Substitutions in a minibinder against UPF0262 protein GGQ63_002463

An arginine near the end of a helix, with a tyrosine and an isoleucine close by, marks one edge of the binding site on UPF0262 protein GGQ63_002463 from Hyphomicrobiales. The binder facing it has 72 residues and four helices. All structures and changes in binding described here are computed, not measured.

Target sequence: MAEAAIEGRLVAVELDEGSIGRSTPDVEHERAIAIHDLLEDNRFLPEGQKPGAFRLRLAIAQNRLAFEVADEAGTALVTHLLSLSPLKRIVRDYFLICDSYYDAIRTATPSRIEAIDMGRRGVHDEGSRLLIERLKGKIRVDFETARRLFTLVCALHWKAPS

Starting binder, the first lead: MSPPERAARRLVAELRRAAERGDARAVDRLARELMRMLRFQAGGADEIYAEVRRILGEFRERYPNWFEEVQR

Predicted starting complex, target first:
Amino acid sequence: MAEAAIEGRLVAVELDEGSIGRSTPDVEHERAIAIHDLLEDNRFLPEGQKPGAFRLRLAIAQNRLAFEVADEAGTALVTHLLSLSPLKRIVRDYFLICDSYYDAIRTATPSRIEAIDMGRRGVHDEGSRLLIERLKGKIRVDFETARRLFTLVCALHWKAPS
Amino acid sequence: MSPPERAARRLVAELRRAAERGDARAVDRLARELMRMLRFQAGGADEIYAEVRRILGEFRERYPNWFEEVQR
């Protein structure tokens, strides 16, 4: 919970080609939607930084999600690593329930459809809260920014090494 | 309105037109495309989901077996 205003904003987000890579046109479109949605309105302030504008580069290294943060001019400030393992489970659950939602829309009663939609939102919220928890002490974000970050994580479709 | 939301609403209009003409294959294709897009749009999606549900519900009442037709 942010009792003080979060006076930081992301103005650019990039995906590391070497570790995340390019993908099909559909996946690239999904990534672009998620990035655009995140940049439209967000609160993102790395701990220890002055209020201002920041750039973010996402990369995957050794089963971790790297948040490479730079200032607006592109000067590197800090890199934070988050474990991918708990994110992978929640991302899988989100895609599964999204598939169930479409099936339900075609065939089920309105009350059944609403129940599945509540579950879909719940799984998404679970992923968002995990990101806030893992970023605690590292990067201050509000809940709406965490939601958009989780959606971007879903859109990565990364290939995890075994 | 954001550009992704505008694109989704354009697809809803196409879905509605396909449903009006009884084109079950187009309805299924457009609905699937919308569902994929809405998974990656955190803001503004609830209203669009509701409209898609309405269109498909009305289509199903008019063509009760439409889904079976698009599967085989």
């Amino acid at each position: 919970m942010a009792e003080a205003a979060i006076e930081g904003r992301l103005v650019a987000v990039e995906l590391d080609e070497g570790s995340i890579g390019r993908s099909t046109p559909d996946v690239e479109h999904e990534r672009a939607i998620a990035i655009h949605d995140l940049l439209e309105d967000n609160r993102f302030l790395p701990e220890g930084q002055k209020p201002g504008a920041f750039r973010l580069r996402l990369a995957i290294a050794q089963n971790r999600l790297a948040f490479e943060v730079a200032d607006e001019a592109g000067t590197a400030l800090v890199t934070h690593l988050l474990s991918l393992s708990p994110l992978k489970r929640i991302v899988r659950d989100y895609f599964l329930i999204c598939d169930s939602y479409y099936d339900a829309i075609r065939t089920a009663t309105p009350s059944r459809i609403e129940a599945i939609d509540m579950g879909r939102r719940g799984v998404h919220d679970e992923g968002s809260r995990l990101l806030i928890e893992r970023l605690k002490g590292k990067i201050r974000v509000d809940f709406e920014t965490a939601r958009r970050l989780f959606t971007l994580v879903c859109a990565l479709h990364w290939k995890a090494p075994s | 309105m954001s550009p992704p939301e505008r694109a989704a609403r354009r697809l809803v209009a196409e879905l509605r037109r396909a449903a009006e003409r009884g084109d079950a294959r187009a309805v299924d294709r457009l609905a699937r495309e919308l569902m994929r897009m809405l998974r990656f749009q955190a803001g503004g999606a609830d209203e669009i989901y509701a409209e898609v549900r309405r269109i498909l519900g009305e289509f199903r009442e008019r063509y009760p077996n439409w889904f079976e037709e698009v599967q085989r």

1. Q: Binder Leu56 rests on target Ile105, and binder Phe67 on target Arg106. What follows from glutamine in place of Leu56 and aspartate in place of Phe67? A: The variant is a poorer predicted binder than the start. It cannot be placed reliably on the target, so lost nonpolar packing is only a possible reason.

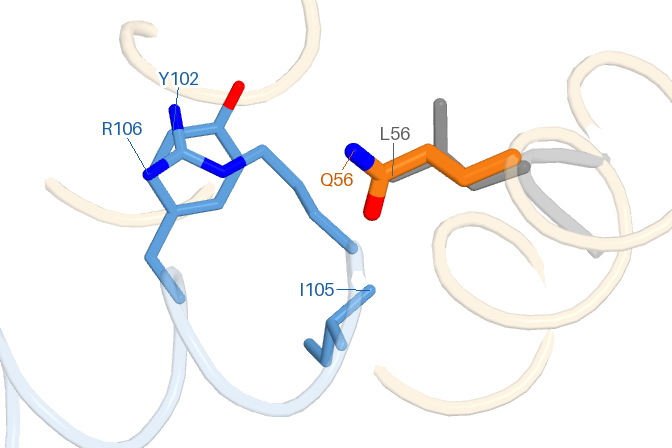
Glutamine in place of Leu56, laid onto the earlier pose near target Ile105 and Arg106, with the old side chain gray, the new one orange and target residues blue. The close-ups each come from a single predicted structure, whose polar contacts are dashed; the text goes by what most predictions agree on, which may be fewer bonds.

2. Q: In a binder loop, Gln41 grazes target Ile33, Asp37 and Thr151, while Ala42 makes backbone hydrogen bonds to target Asp37 and Arg147 and touches Arg148. What about methionine in place of Gln41 and valine in place of Ala42? A: This is expected to be a far stronger binder, and it becomes the current lead. Val42 keeps the Asp37 bond and lies against both arginines, while Met41 stays peripheral. Valine may cover the arginines' hydrocarbon stems better, although neither substitution is tested alone.

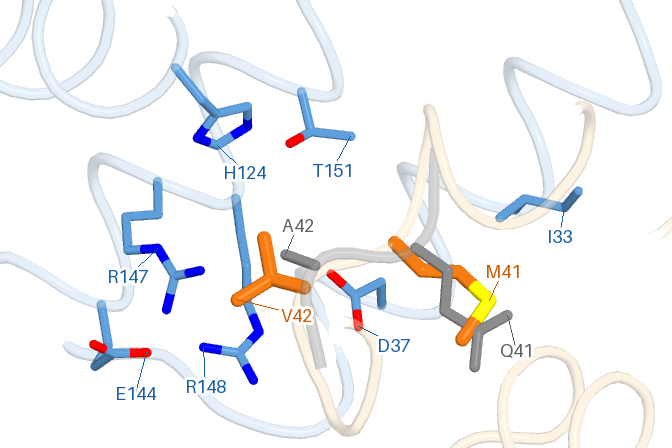
Valine in place of Ala42 and methionine in place of Gln41, near target Ile33, Asp37, Arg147 and Arg148.

3. Q: Binder Leu38 brushes target Tyr94, and binder Leu56 meets target Ile105. How does phenylalanine in place of Leu38 fare with tyrosine in place of Leu56? A: The pair gives a poorer predicted binder. Phe38 still only brushes Tyr94, and Tyr56 adds contact with target Arg106, but salt bridges to target Asp99 and Arg120 disappear. The larger rings may unsettle the fit elsewhere.

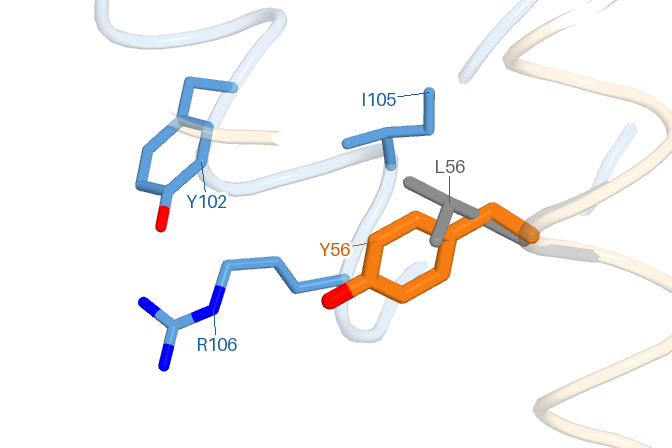
Tyrosine in place of Leu56, near target Tyr102, Ile105 and Arg106.

4. Q: Tyr49, on the binder's third helix, lies against target Tyr101 and Arg120. What does arginine in place of Tyr49 do? A: Predicted binding is about the same, and the current lead stays. Arg49 touches both residues, so its long side chain may preserve enough packing to offset the like charge of Arg120.

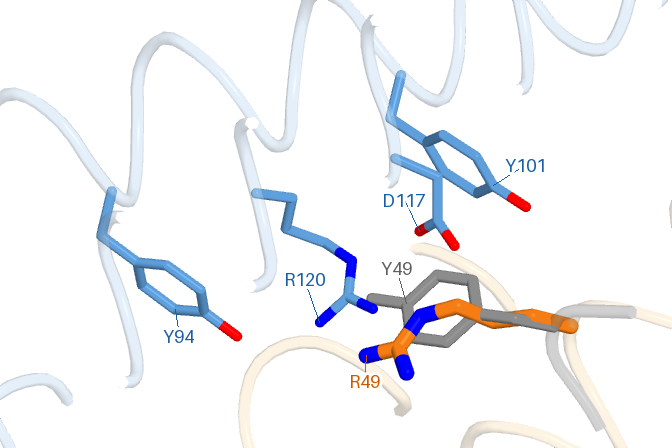
Arginine in place of Tyr49, near target Tyr101 and Arg120.

5. Q: Binder Tyr49 covers target Tyr101 and Arg120. Binder Arg53 hydrogen-bonds to target Tyr101, touches Ile105 and Ile113, and pairs with Asp117. What comes of leucine in place of Tyr49 and alanine in place of Arg53? A: A far weaker binder is expected. Leu49 touches Tyr101, Ile105 and Asp117, while Ala53 retains only Ile105. Since position 49 tolerates arginine, the lost reach and charge of Arg53 are a plausible cause, though leucine may contribute.

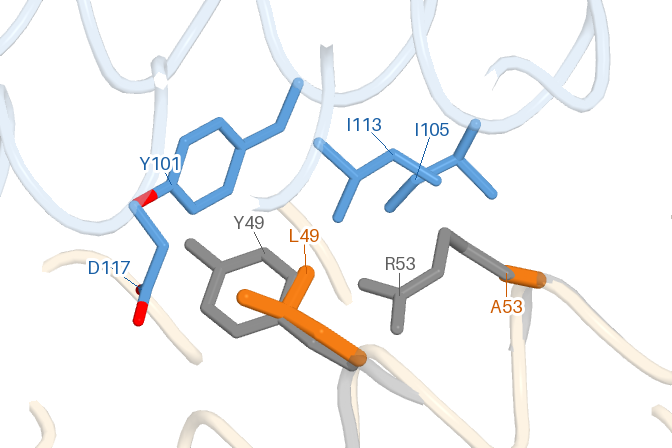
Leucine in place of Tyr49 and alanine in place of Arg53, with the old binder laid onto the new pose, near target Tyr101, Ile105 and Asp117.

6. Q: Binder Arg39 makes a backbone hydrogen bond to target Tyr94, lies along Phe95 and Cys98, and pairs with Asp99. Binder Leu56 touches target Ile105. What about isoleucine in place of Arg39 and phenylalanine in place of Leu56? A: The result is a far poorer predicted binder. The pose shifts, putting Ile39 against target Tyr94, Ile97, Cys98 and Arg120, with a backbone bond to His124. Phe56 stays on Ile105. Losing arginine's length and salt bridge may be what moves the binder.

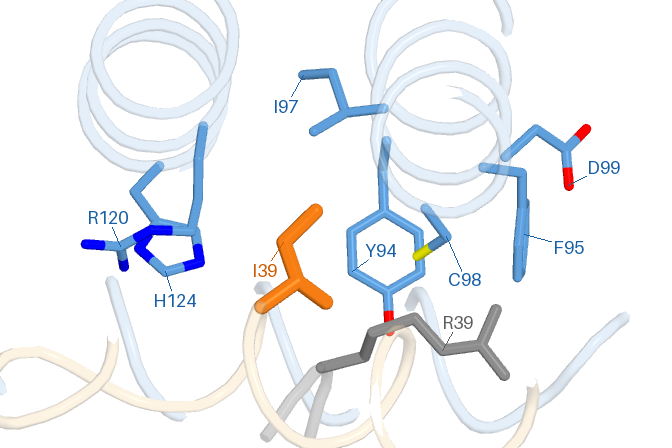
Isoleucine in place of Arg39, near target Tyr94, Phe95, Cys98 and Asp99.

7. Q: Binder Met1 makes a backbone hydrogen bond to target Glu40, and binder Val42 contacts target Asp37, Arg147 and Arg148. What happens with lysine in place of Met1 and isoleucine in place of Val42? A: Expected binding is essentially unchanged, and neither is kept. Lys1 only skims Glu40, while Ile42 reproduces valine's contacts, probably because it too is branched and nonpolar.

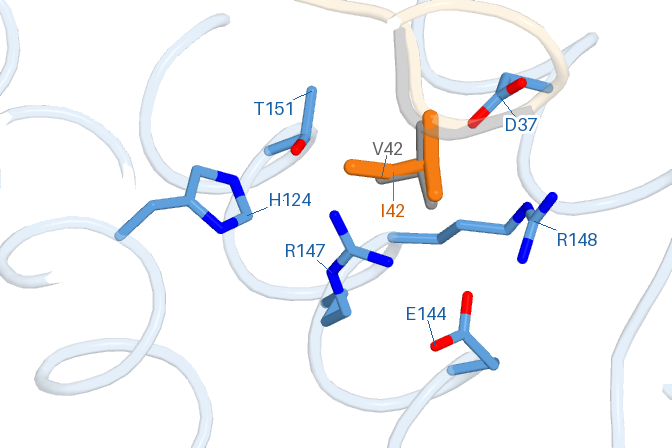
Isoleucine in place of Val42, near target Asp37, Arg147 and Arg148.

8. Q: Arg60, on the binder's third helix, touches target Thr107 and hydrogen-bonds to the backbone of Ala108. How does tryptophan in place of Arg60 compare? A: It is a comparable predicted binder and is not adopted. Trp60 makes only glancing contact with target Arg106 and Thr107. The contacts do not explain why losing the bond costs so little.

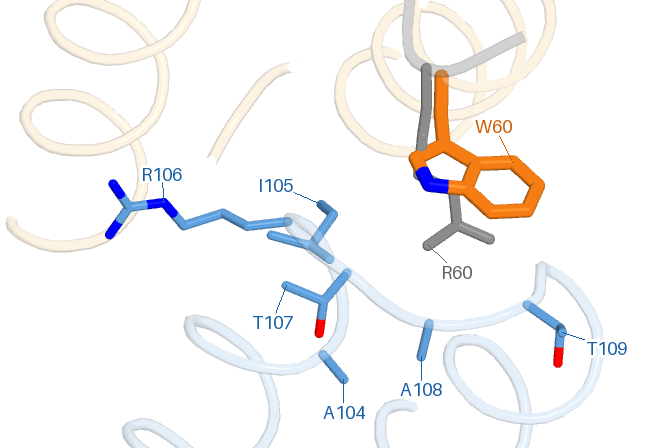
Tryptophan in place of Arg60, near target Arg106, Thr107 and Ala108.

9. Q: Gln71, on the binder's fourth helix, just reaches target Arg106. What does glutamate in place of Gln71 do? A: It makes a better predicted binder, now the current lead. Glu71 forms a salt bridge with Arg106. The side chain hardly changes size, so the complementary charge is the likely reason.

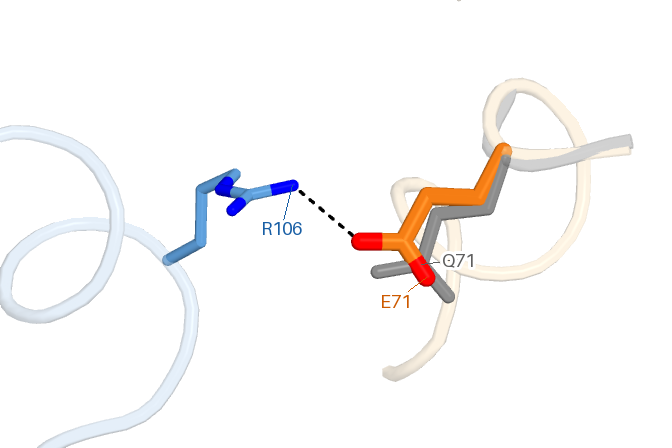
Glutamate in place of Gln71, near target Arg106.

10. Q: On the binder's second helix, Met35 touches target Tyr101 and Tyr102, and Phe40 sits among target Glu30, Ile33, Phe95, Thr151, Cys154 and Ala155. What about leucine in place of Met35 and isoleucine in place of Phe40? A: This variant is expected to be a weaker binder. Leu35 keeps both tyrosines, but Ile40 loses Phe95, Cys154 and Ala155, suggesting that it underfills the pocket.

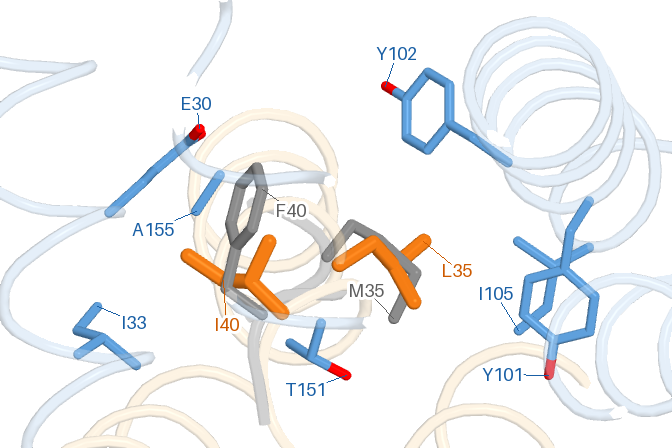
Isoleucine in place of Phe40 and leucine in place of Met35, near target Ile33, Tyr101, Tyr102 and Thr151.

11. Q: Binder Val42 leans on target Arg147 and Arg148 and makes a backbone bond to Asp37. What follows from serine in place of Val42? A: A far poorer predicted binder results. Ser42 hydrogen-bonds to Asp37 but packs against neither arginine, and binder Gly43 loses its own Asp37 bond. This lone substitution suggests that nonpolar bulk holds the loop in position.

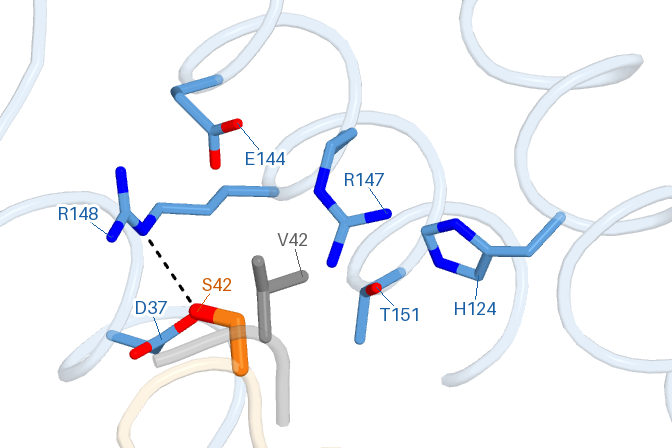
Serine in place of Val42, near target Asp37, Arg147 and Arg148.

12. Q: Binder Glu61 has no consistent target contact, while Val42 has the partners just described. What if alanine in place of Glu61 accompanies serine in place of Val42? A: Again, a far weaker binder is expected. Ser42 bonds to target Asp37 and touches Arg148, but misses Arg147. Serine alone probably accounts for the loss, given the previous variant.

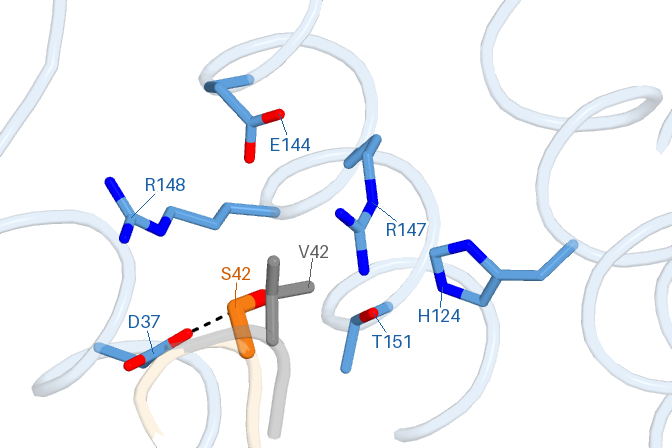
Serine in place of Val42, with target Asp37, Arg147, Arg148 and Thr151.

13. Q: Binder Ser2 touches target Glu40, and binder Val42 covers target Arg147 and Arg148. What about tyrosine in place of Ser2 and glutamine in place of Val42? A: Together they make a poorer predicted binder. Tyr2 finds no lasting contact, while Gln42 keeps valine's contacts and adds hydrogen bonds to target His124, Arg147 and Thr151. Those bonds may not repay stripping water from the amide, or the lost Glu40 contact may matter.

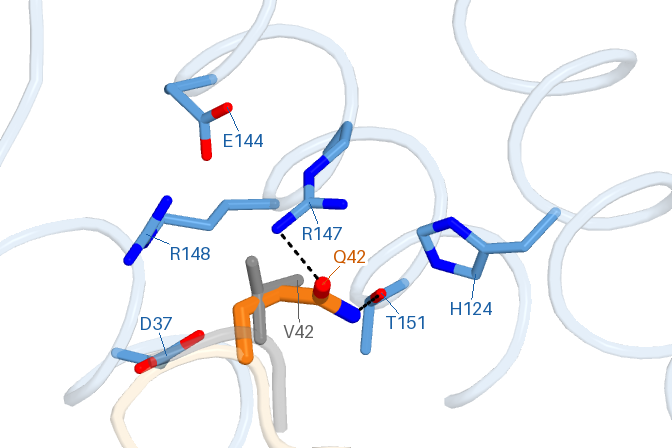
Glutamine in place of Val42, near target His124, Arg147 and Thr151.

14. Q: Ala31, on the binder's second helix, touches target Tyr102, and binder Phe67 lies on target Arg106 and Thr107. What comes of histidine in place of Ala31 and leucine in place of Phe67? A: The variant is expected to be a stronger binder and becomes the current lead. His31 spans target Tyr102, Ile105 and Arg106, Leu67 makes only light contact, and binder Asp28 gains a salt bridge to Arg106. Histidine's wider coverage may help, but the two effects are not separated.

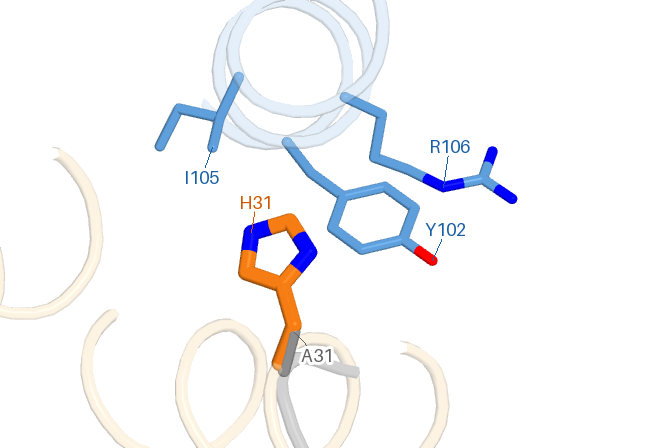
Histidine in place of Ala31, near target Tyr102, Ile105 and Arg106.

15. Q: Binder Met41 skims target Ile33, Asp37 and Thr151, and binder Leu56 rests on target Ile105. How does asparagine in place of Met41 fare with phenylalanine in place of Leu56? A: This is a far poorer predicted binder. Asn41 grazes only Asp37, and Phe56 keeps Ile105. The binder's amino terminus loses contacts with target His36 and Glu40, but the small local changes do not explain so large a drop.

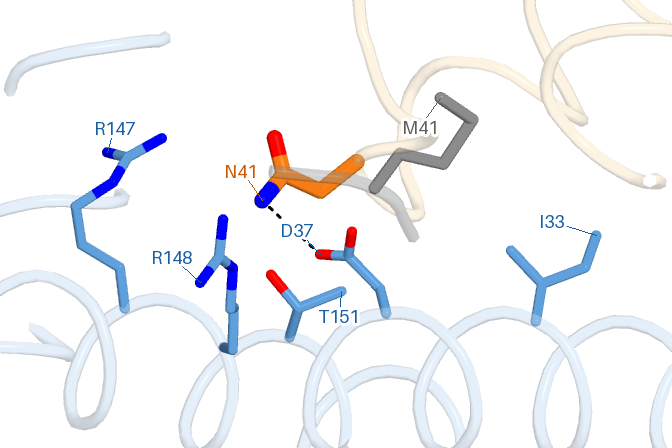
Asparagine in place of Met41, near target Ile33, Asp37 and Thr151.

16. Q: Binder Ser2 touches target Glu40, and in the current lead Arg60 hydrogen-bonds along the target backbone from Ile105 to Ala108. What about asparagine in place of Ser2 and serine in place of Arg60? A: The expectation is a weaker binder. Asn2 keeps Glu40, while Ser60 scarcely reaches target Arg106. Since an earlier lead tolerates tryptophan here, lost size may matter more than lost bonds.

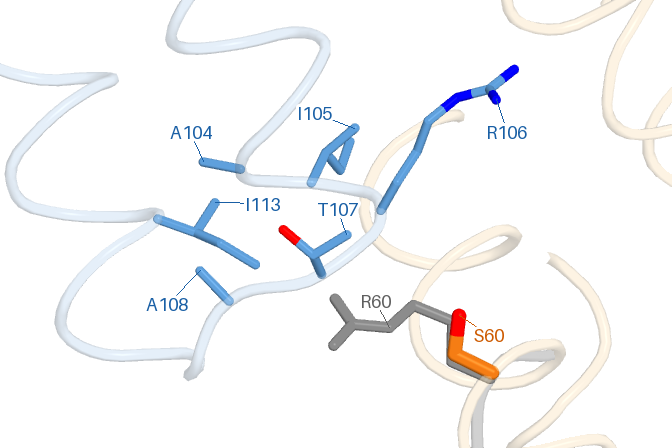
Serine in place of Arg60, near target Ile105, Arg106, Thr107 and Ala108.

The best design overall is variant 14, a far better predicted binder than the start. It carries His31, Met41, Val42, Leu67 and Glu71, and its interface is modelled with confidence.

Final sequence: MSPPERAARRLVAELRRAAERGDARAVDRLHRELMRMLRFMVGGADEIYAEVRRILGEFRERYPNWLEEVER

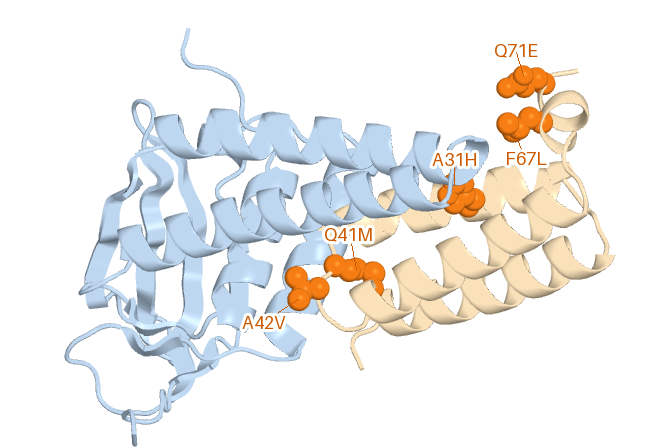
The whole final complex, with the target pale blue, the binder pale orange and side chains that differ from the start as orange spheres.

For this target, the predictions favor a branched nonpolar residue, valine or isoleucine, at binder position 42 against target Arg147 and Arg148, and an acid at position 71 facing target Arg106. On the less certain evidence of paired substitutions, they favor a binder with histidine at 31, a pocket-filling phenylalanine at 40, methionine at 41, and long, charged arginines at 39 and 53. Positions 49 and 60 each accept arginine or a large aromatic residue. The predictions argue most clearly against serine at 42, and more tentatively against short side chains at 53 and 60. They also favor keeping binder Leu56 on target Ile105, since every variant replacing it fares worse, though always alongside another substitution.